# Tuning a minibinder against a gamma carbonic anhydrase family protein

The starting design is a helical minibinder of 77 residues that rests against the loops of its target, a gamma carbonic anhydrase family protein.

Target: MPIVSIEVNGKVKTPKIDPTSWVSEAVTVIGDVTIGPENVLYQGVIIRGDFAKVEIGARNVFQDACIINTAEGFGTTIGDNNLIGFGAIVHGATVKNNTVIGIQSVLMITVIVENDSMVGATSFVGMGKKVPAGKKWIGRELKGENTQGKMWEAGRQSWRKMGLAMKDQKQNP

Starting binder: GVDVDAEMDKYYGADYPKSVIDSQKSPEAREELRREFVRDLLEGQDIFEELYKDSKNNPNYRKGLKDLLDLVKELRQ

Predicted starting complex, target first:
């Protein structure tokens, strides 16, 4: 599991990961990254805090191969209880709480994804766009209400439970 | 004036093969991407301003947002 320190403006930045989070051995975390409690990071996730800070709250699920990235001057903040789907790219964006970021979707710098909203699979959310609370974004546009909240919550909990169980199995003889 | 291709390369060029691949397929695809980029910047002004107001304790972020707001101002001229 590569935890990579970098030097930024003469200061060494080392990822800080809460010990209650499960981070698969195939995850790479680079630079100025803070990861809070009870997150699960599946295989091939890459988190890069090299150009700017990445701050991750609690109880998020990062599915396989998603990329949490930054751009110079544009960090990424991910709040609590979000599902970041397989191969999704979060690039200098703000994701609040209880969201779904769909499989292979892309969030560009300055994007805001508000509470209880979702971004559909393969969507592109361009810079300066907001997905308002409780709404959904499909493809390249805002589409309406996110009516699948219970299903997404069940999915987030299922993936998180499975990841934490993997962590516990390695710790139990 | 604004060199839209240079600004687009700055903000989108590292983000992914799709935008580069699409622009290499035809001059028409490149022109459509260019128009979309400019539209997103202009329509994003309110969001950039909102984030700017909330960024006073993060000087690098504040500078990045100011650069975007300056670009929007230049594009509107």
């Amino acid at each position: 599991m590569p935890i990579v320190s970098i030097e930024v403006n003469g200061k060494v930045k080392t990822p800080k990961i809460d010990p209650t989070s499960w981070v698969s051995e195939a995850v790479t975390v680079i630079g100025d990254v803070t990861i809070g409690p009870e997150n699960v990071l599946y295989q091939g996730v890459i988190i890069r805090g090299d150009f700017a800070k990445v701050e991750i709250g609690a109880r998020n699920v990062f599915q396989d191969a998603c990329i949490i990235n930054t751009a110079e001057g544009f960090g990424t903040t991910i709040g609590d209880n979000n599902l970041i789907g397989f191969g999704a790219i979060v690039h200098g964006a703000t994701v609040k709480n209880n969201t779904v970021i769909g499989i292979q979707s892309v969030l560009m710098i300055t994007v805001i994804v508000e509470n209880d909203s979702m971004v559909g699979a393969t969507s592109f959310v361009g810079m300066g766009k907001k997905v308002p609370a409780g709404k959904k974004w499909i493809g390249r546009e805002l589409k309406g209400e996110n009516t699948q909240g219970k299903m997404w919550e069940a999915g987030r909990q299922s993936w998180r439970k499975m990841g934490l169980a993997m962590k516990d199995q390695k710790q139990n003889p | 004036g604004v060199d839209v291709d240079a600004e687009m390369d700055k903000y989108y060029g590292a983000d992914y093969p799709k935008s580069v691949i699409d622009s290499q397929k035809s001059p028409e695809a490149r022109e459509e991407l260019r128009r979309e980029f400019v539209r997103d910047l202009l329509e994003g002004q309110d969001i950039f301003e909102e984030l700017y107001k909330d960024s006073k304790n993060n000087p690098n972020y504040r500078k990045g947002l100011k650069d975007l707001l300056d670009l929007v101002k230049e594009l509107r001229q």

The binder's Tyr11 and Tyr12 (helix 1) and Phe37, Leu41 and Phe48 (helix 3) gather around target Met127. Acidic residues on helix 3 pair with target Lys129, Lys130 and Arg140, while helix 4 covers target Phe74.

All structures and binding changes here are computed, not measured in a lab. Each mutant is compared with the template, the best design so far, and mutations always lie in the binder.

## Tyr11Glu, Tyr61His, Gly64Ala

Problem: Tyr11 lies against target Ile109 and Met127. Tyr61 rests on target Phe74, which Gly64 grazes. Will these mutations let the modelled binder engage more strongly?

Solution: No, predicted binding is far weaker, with no reliable pose. A charge in place of Tyr11 may suit its nonpolar neighbours poorly, though the three effects cannot be separated.

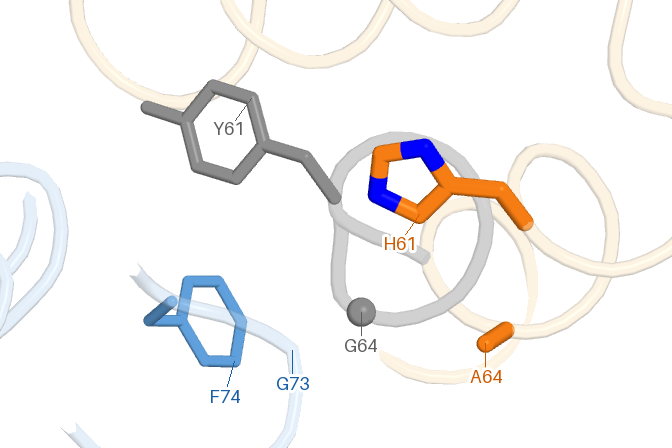
Tyr61His and Gly64Ala overlaid on the template's pose, with old side chains gray, new ones orange, and target Gly73 and Phe74 blue. The close-ups each come from a single predicted structure, whose polar contacts are dashed; the text follows the consensus of the predictions, so the two can differ.

## Ala14Pro, Pro17Asn, Glu36Asp

Problem: Loop residues Ala14 and Pro17 make no lasting target contact, while Glu36 leans on target Arg140 and forms a salt bridge. What do these mutations do to predicted binding?

Solution: They strengthen it in the prediction, and this mutant becomes the template. The shorter Asp36 keeps the bridge, and Tyr11 gains a backbone hydrogen bond to target His91. Moving the proline may reshape the loop favorably.

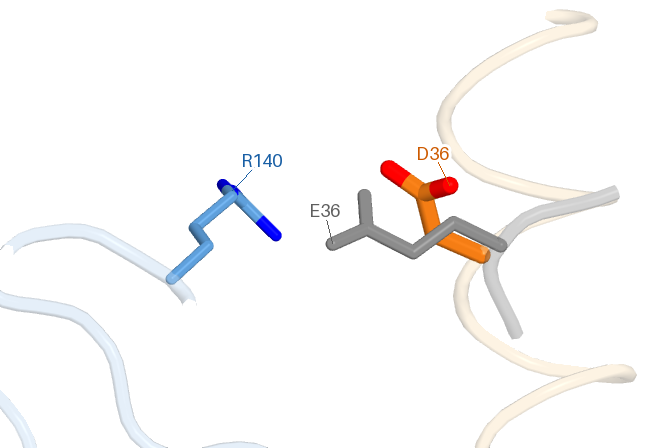
Glu36Asp beside target Arg140.

## Tyr12Glu, Gly64Asn

Problem: Tyr12 nestles among target Met108, Phe124 and Met127, and Gly64 skims target Phe74. Should you prioritize making this mutant?

Solution: No, predicted binding falls. Asn64 meets target Phe74 and hydrogen-bonds to the target's Glu72 backbone, but Glu12 only brushes Met108, and Tyr11 loses its hydrogen bond. A carboxylate probably fits this greasy patch badly.

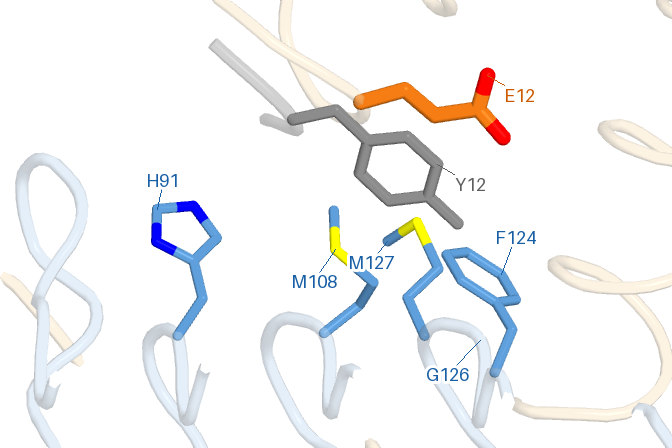
Tyr12Glu with target Met108, Phe124 and Met127.

## Tyr12Pro, Tyr61Gln

Problem: Tyr12 occupies that same patch, and Tyr61 sits on target Phe74. Would replacing both rings hurt how the modelled binder sticks?

Solution: No real effect is predicted, and the template stays. Pro12 hardly reaches the target, but binder Pro14 now meets target Phe124, and Gln61 hydrogen-bonds to the backbone of target Gly75. These gains may offset the lost packing.

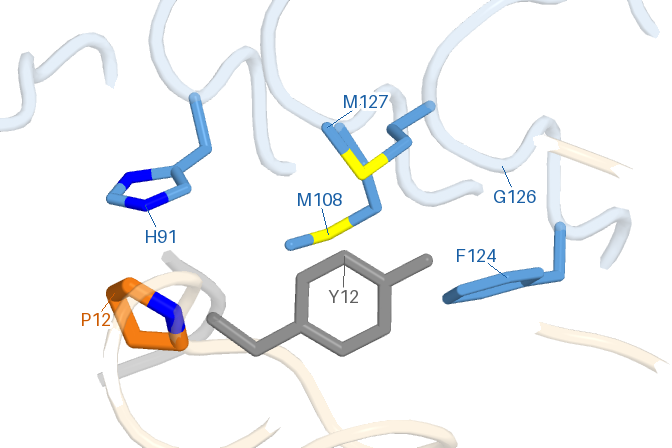
Tyr12Pro with target His91, Met108 and Phe124.

## Glu43Lys, Leu51His

Problem: On helix 3, Glu43 pairs with target Lys129, and Leu51 touches target Thr110 and Ile112. Do these mutations weaken or strengthen predicted binding?

Solution: They are predicted to weaken it, leaving the pose uncertain. Lys43 probably turns attraction into repulsion, and histidine is a more polar substitute for leucine.

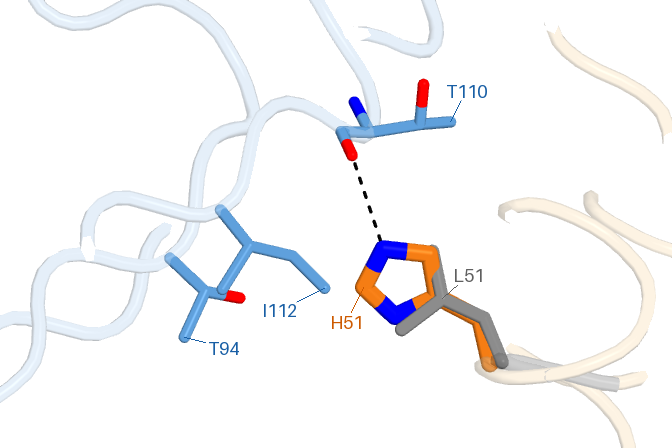
Leu51His near target Thr110 and Ile112.

## Tyr11Trp, Leu65Tyr

Problem: Tyr11 contacts target Phe74, Ile109 and Met127, and Leu65 on helix 4 shares Phe74. True or false: these mutations would cost some predicted binding.

Solution: True, the computed loss is large, and no dependable pose emerges. Both replacements are bulkier and may crowd the space around Phe74.

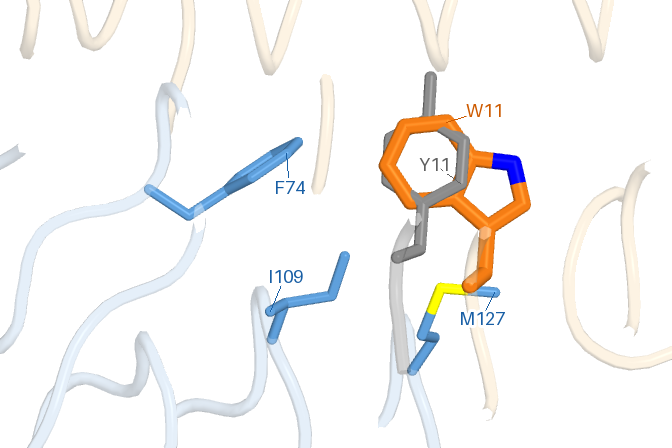
Tyr11Trp with target Phe74, Ile109 and Met127.

## Asp36Ile, Asp40Phe

Problem: Asp36 and Asp40 form salt bridges with target Arg140 and Lys129, respectively. Will hydrophobic replacements let the modelled binder engage more strongly?

Solution: No, it is predicted to engage far less strongly and cannot be placed reliably. Neither new side chain can pair with a positive charge, which likely explains the drop.

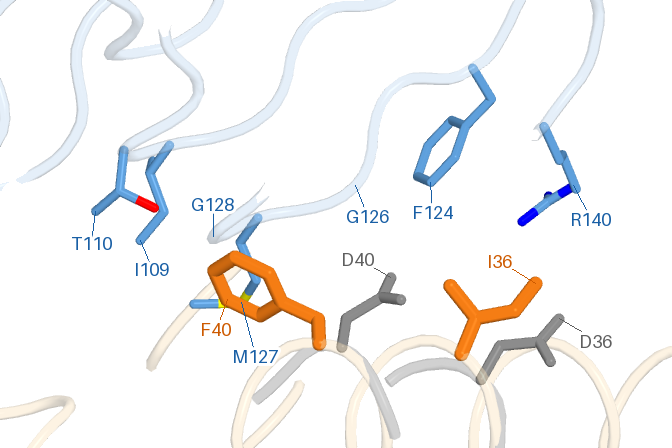
Asp36Ile and Asp40Phe overlaid on the template's pose near target Phe124, Met127 and Arg140.

## Tyr11Phe, Asp40His, Leu41Ile

Problem: Tyr11 and Leu41 both touch target Met127, while Asp40 pairs with target Lys129. What do these mutations do to predicted binding?

Solution: Computed binding weakens sharply, and the pose is unresolved. The missing acid is a plausible cause, but the lost hydroxyl or isoleucine's branching could also matter.

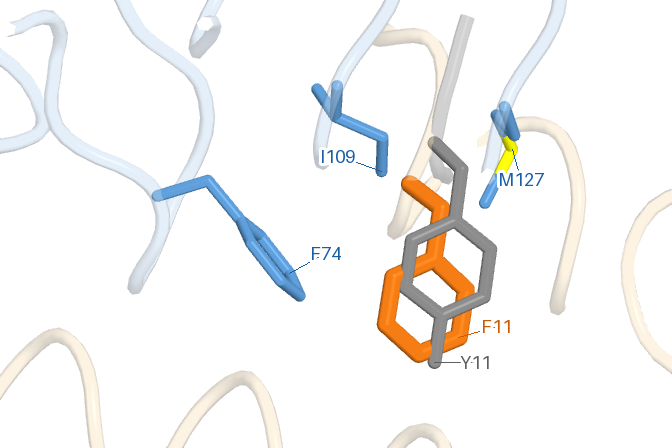
Tyr11Phe with target Phe74, Ile109 and Met127.

## Ile21Leu, Asp40Ala

Problem: Ile21 on helix 2 has no steady partner on the target, whereas Asp40 lies against target Lys129 and pairs with its charge. Does this mutant deserve priority?

Solution: No, expected binding falls, with no trustworthy pose. Since Ile21Leu is conservative and outside the contacts, losing the salt bridge seems the likelier cause.

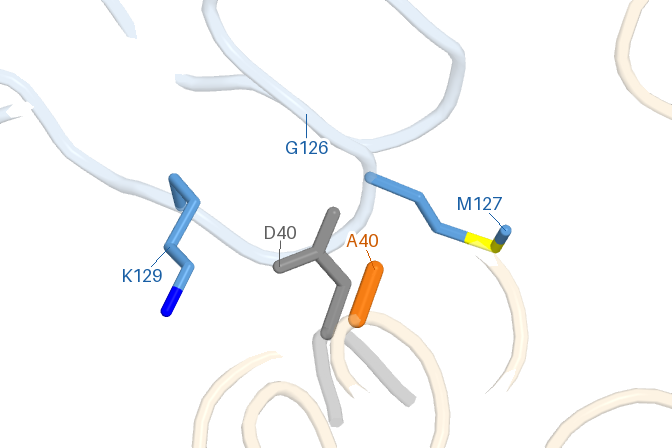
Asp40Ala near target Gly126, Met127 and Lys129.

## Phe37His, Leu41Tyr

Problem: Phe37 and Leu41 both press on target Met127. Would these mutations hurt how the modelled binder sticks?

Solution: Yes, they are predicted to hurt badly, and no clear pose is found. Methionine's nonpolar side chain probably favors the original pair over polar rings, and Tyr41 may be too large.

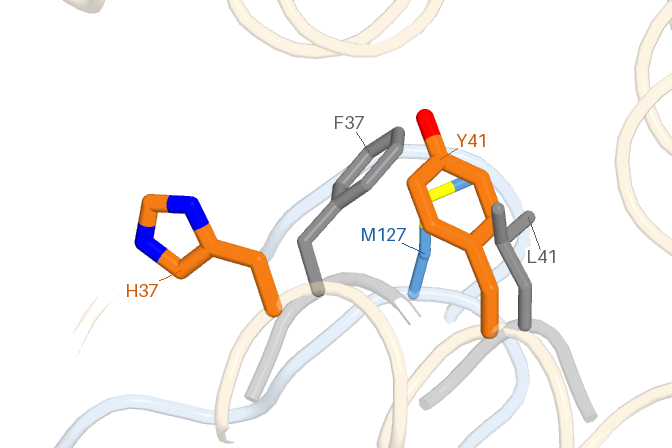
Phe37His and Leu41Tyr overlaid on the template's pose beside target Met127.

## Gly44Tyr, Gly64Leu

Problem: Gly44 on helix 3 lightly touches target Gly128, as Gly64 does target Phe74. Does adding side chains weaken or strengthen predicted binding?

Solution: It greatly weakens computed binding and leaves the placement in doubt. Gly44 may allow a close approach to the target loop that tyrosine would block, though Leu64 could contribute.

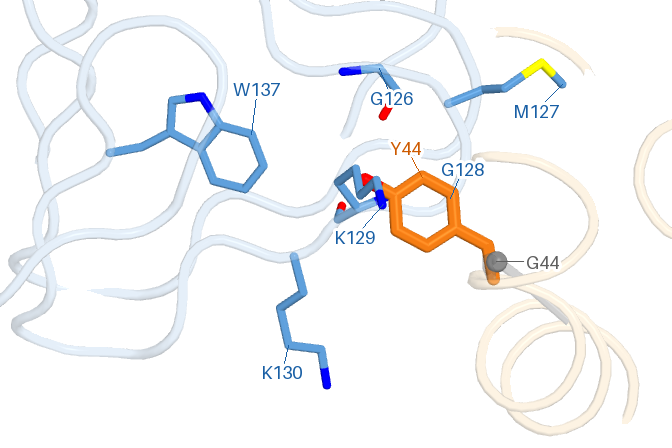
Gly44Tyr overlaid on the template's pose near target Met127, Gly128 and Lys129.

## Asp15Val, Tyr16Pro

Problem: In the binder's loop, Asp15 has no lasting target contact, and Tyr16 rests on target Phe124. True or false: these mutations would cost some predicted binding.

Solution: False, the predicted gain is large, and this mutant becomes the template. Val15 settles on target Ile89, His91 and Met108, Pro16 joins it at Ile89, and Asn17 reaches target Val106. Tyr12 gains a hydrogen bond to the backbone of target Met127, while Tyr11 loses its own to His91. Valine likely supplies nonpolar surface for the target's strands, and proline may hold it in position.

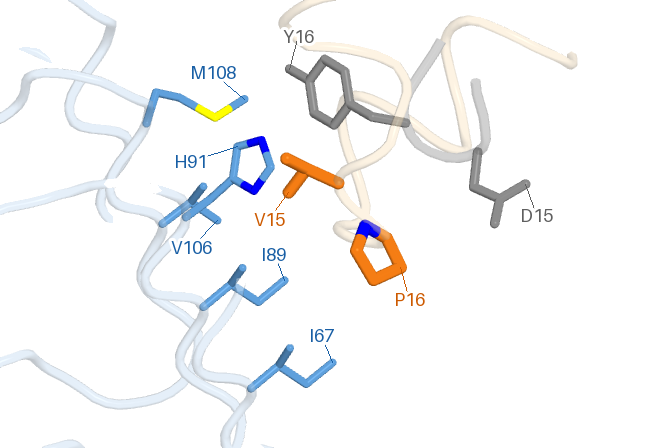
Asp15Val and Tyr16Pro near target Ile89, His91 and Met108, with the old binder overlaid on the new pose.

## Tyr12Phe, Ile47Leu, Asn60Ala

Problem: Tyr12 contacts target Met108, Phe124 and Met127, hydrogen-bonding to the last. Ile47 on helix 3 touches target Gly128 and Lys130, and Asn60 on helix 4 grazes target Gly73. Should you prioritize this mutant?

Solution: No, predicted binding falls. Phe12 keeps only Met108, Leu47 trades Lys130 for target Ile112, and Ala60 still grazes Gly73. The tyrosine hydroxyl may have anchored the ring in this template.

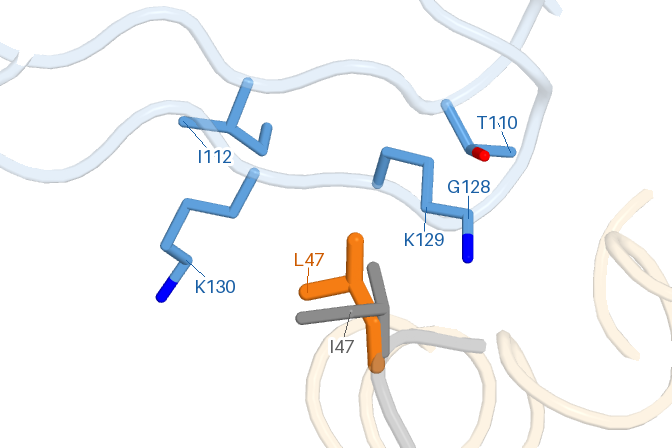
Ile47Leu with target Ile112, Gly128 and Lys130.

## Ile47Leu, Leu65Ile

Problem: Ile47 meets target Gly128 and Lys130, and Leu65 lies on target Phe74. Does swapping these isomers weaken or strengthen predicted binding?

Solution: It strengthens computed binding, giving a new template. Leu47 keeps Gly128 and Ile65 keeps Phe74. Binder Ser19 and Leu33 now reach target Phe124, although Glu50 loses its salt bridge to Lys130. The binder may seat a little differently, and Ile47Leu alone probably did not cause the previous mutant's decline.

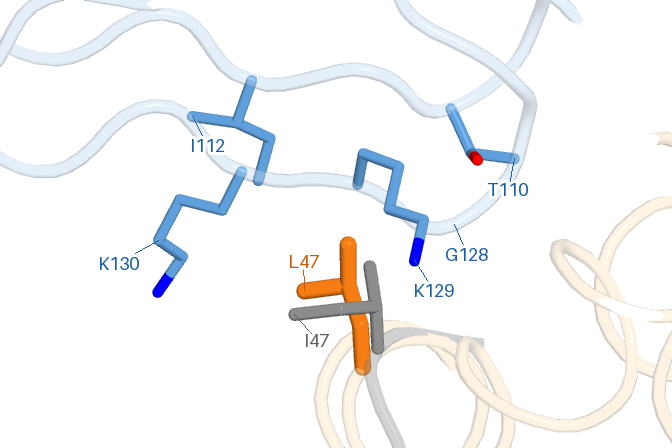
Ile47Leu with target Thr110, Gly128 and Lys130.

## Glu32Arg, Tyr61Arg

Problem: Glu32 on helix 3 has no steady target contact, and Tyr61 covers target Phe74. Will two arginines let the modelled binder engage more strongly?

Solution: No, predicted binding is weaker. Arg32 finds no partner, Arg61 only skims target Gly73, Phe74 and Gly75, and binder Ser19 and Leu33 leave target Phe124. Unlike the earlier glutamine, arginine appears to give up ring packing without gaining a hydrogen bond.

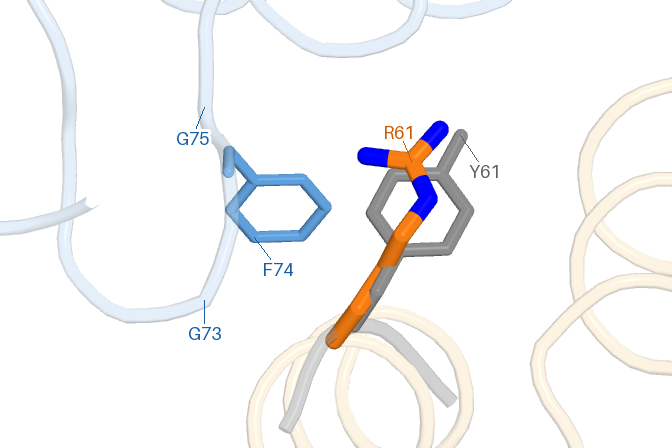
Tyr61Arg near target Gly73, Phe74 and Gly75.

## The resulting design

The best design carries Ala14Pro, Asp15Val, Tyr16Pro, Pro17Asn, Glu36Asp, Ile47Leu and Leu65Ile. It is predicted to bind far better than the start, with a confidently modelled interface.

Final binder: GVDVDAEMDKYYGPVPNKSVIDSQKSPEAREELRRDFVRDLLEGQDLFEELYKDSKNNPNYRKGIKDLLDLVKELRQ

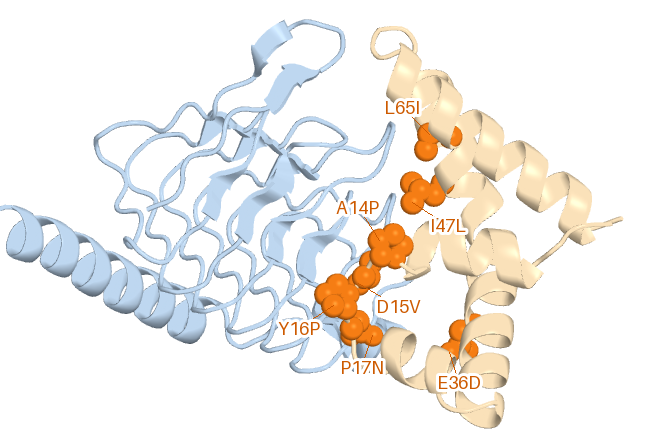
The final complex, with the target pale blue, the binder pale orange and the mutated side chains as orange spheres.

## What this target wants

The predictions favor broad nonpolar coverage. Binder Tyr11, Tyr12, Leu41 and Leu68 surround target Met127, while Tyr61, Ile65 and Leu68 cover target Phe74. Compact hydrophobic residues at binder positions 15 and 16 extend the interface to target Ile89 and His91, and together give the clearest predicted gain.

Along helix 3, they favor acids at 36, 40 and 43, facing target Arg140 and Lys129, and hydrophobic residues at 47, 48 and 51. The salt bridge to target Lys130 appears dispensable.

Because the mutations come in groups, single-position warnings are inferences. Still, the predictions argue against removing those acids, placing charges at binder positions 11, 12 or 61, putting polar rings at 37 and 41, or adding bulk at 11, 44, 64 and 65.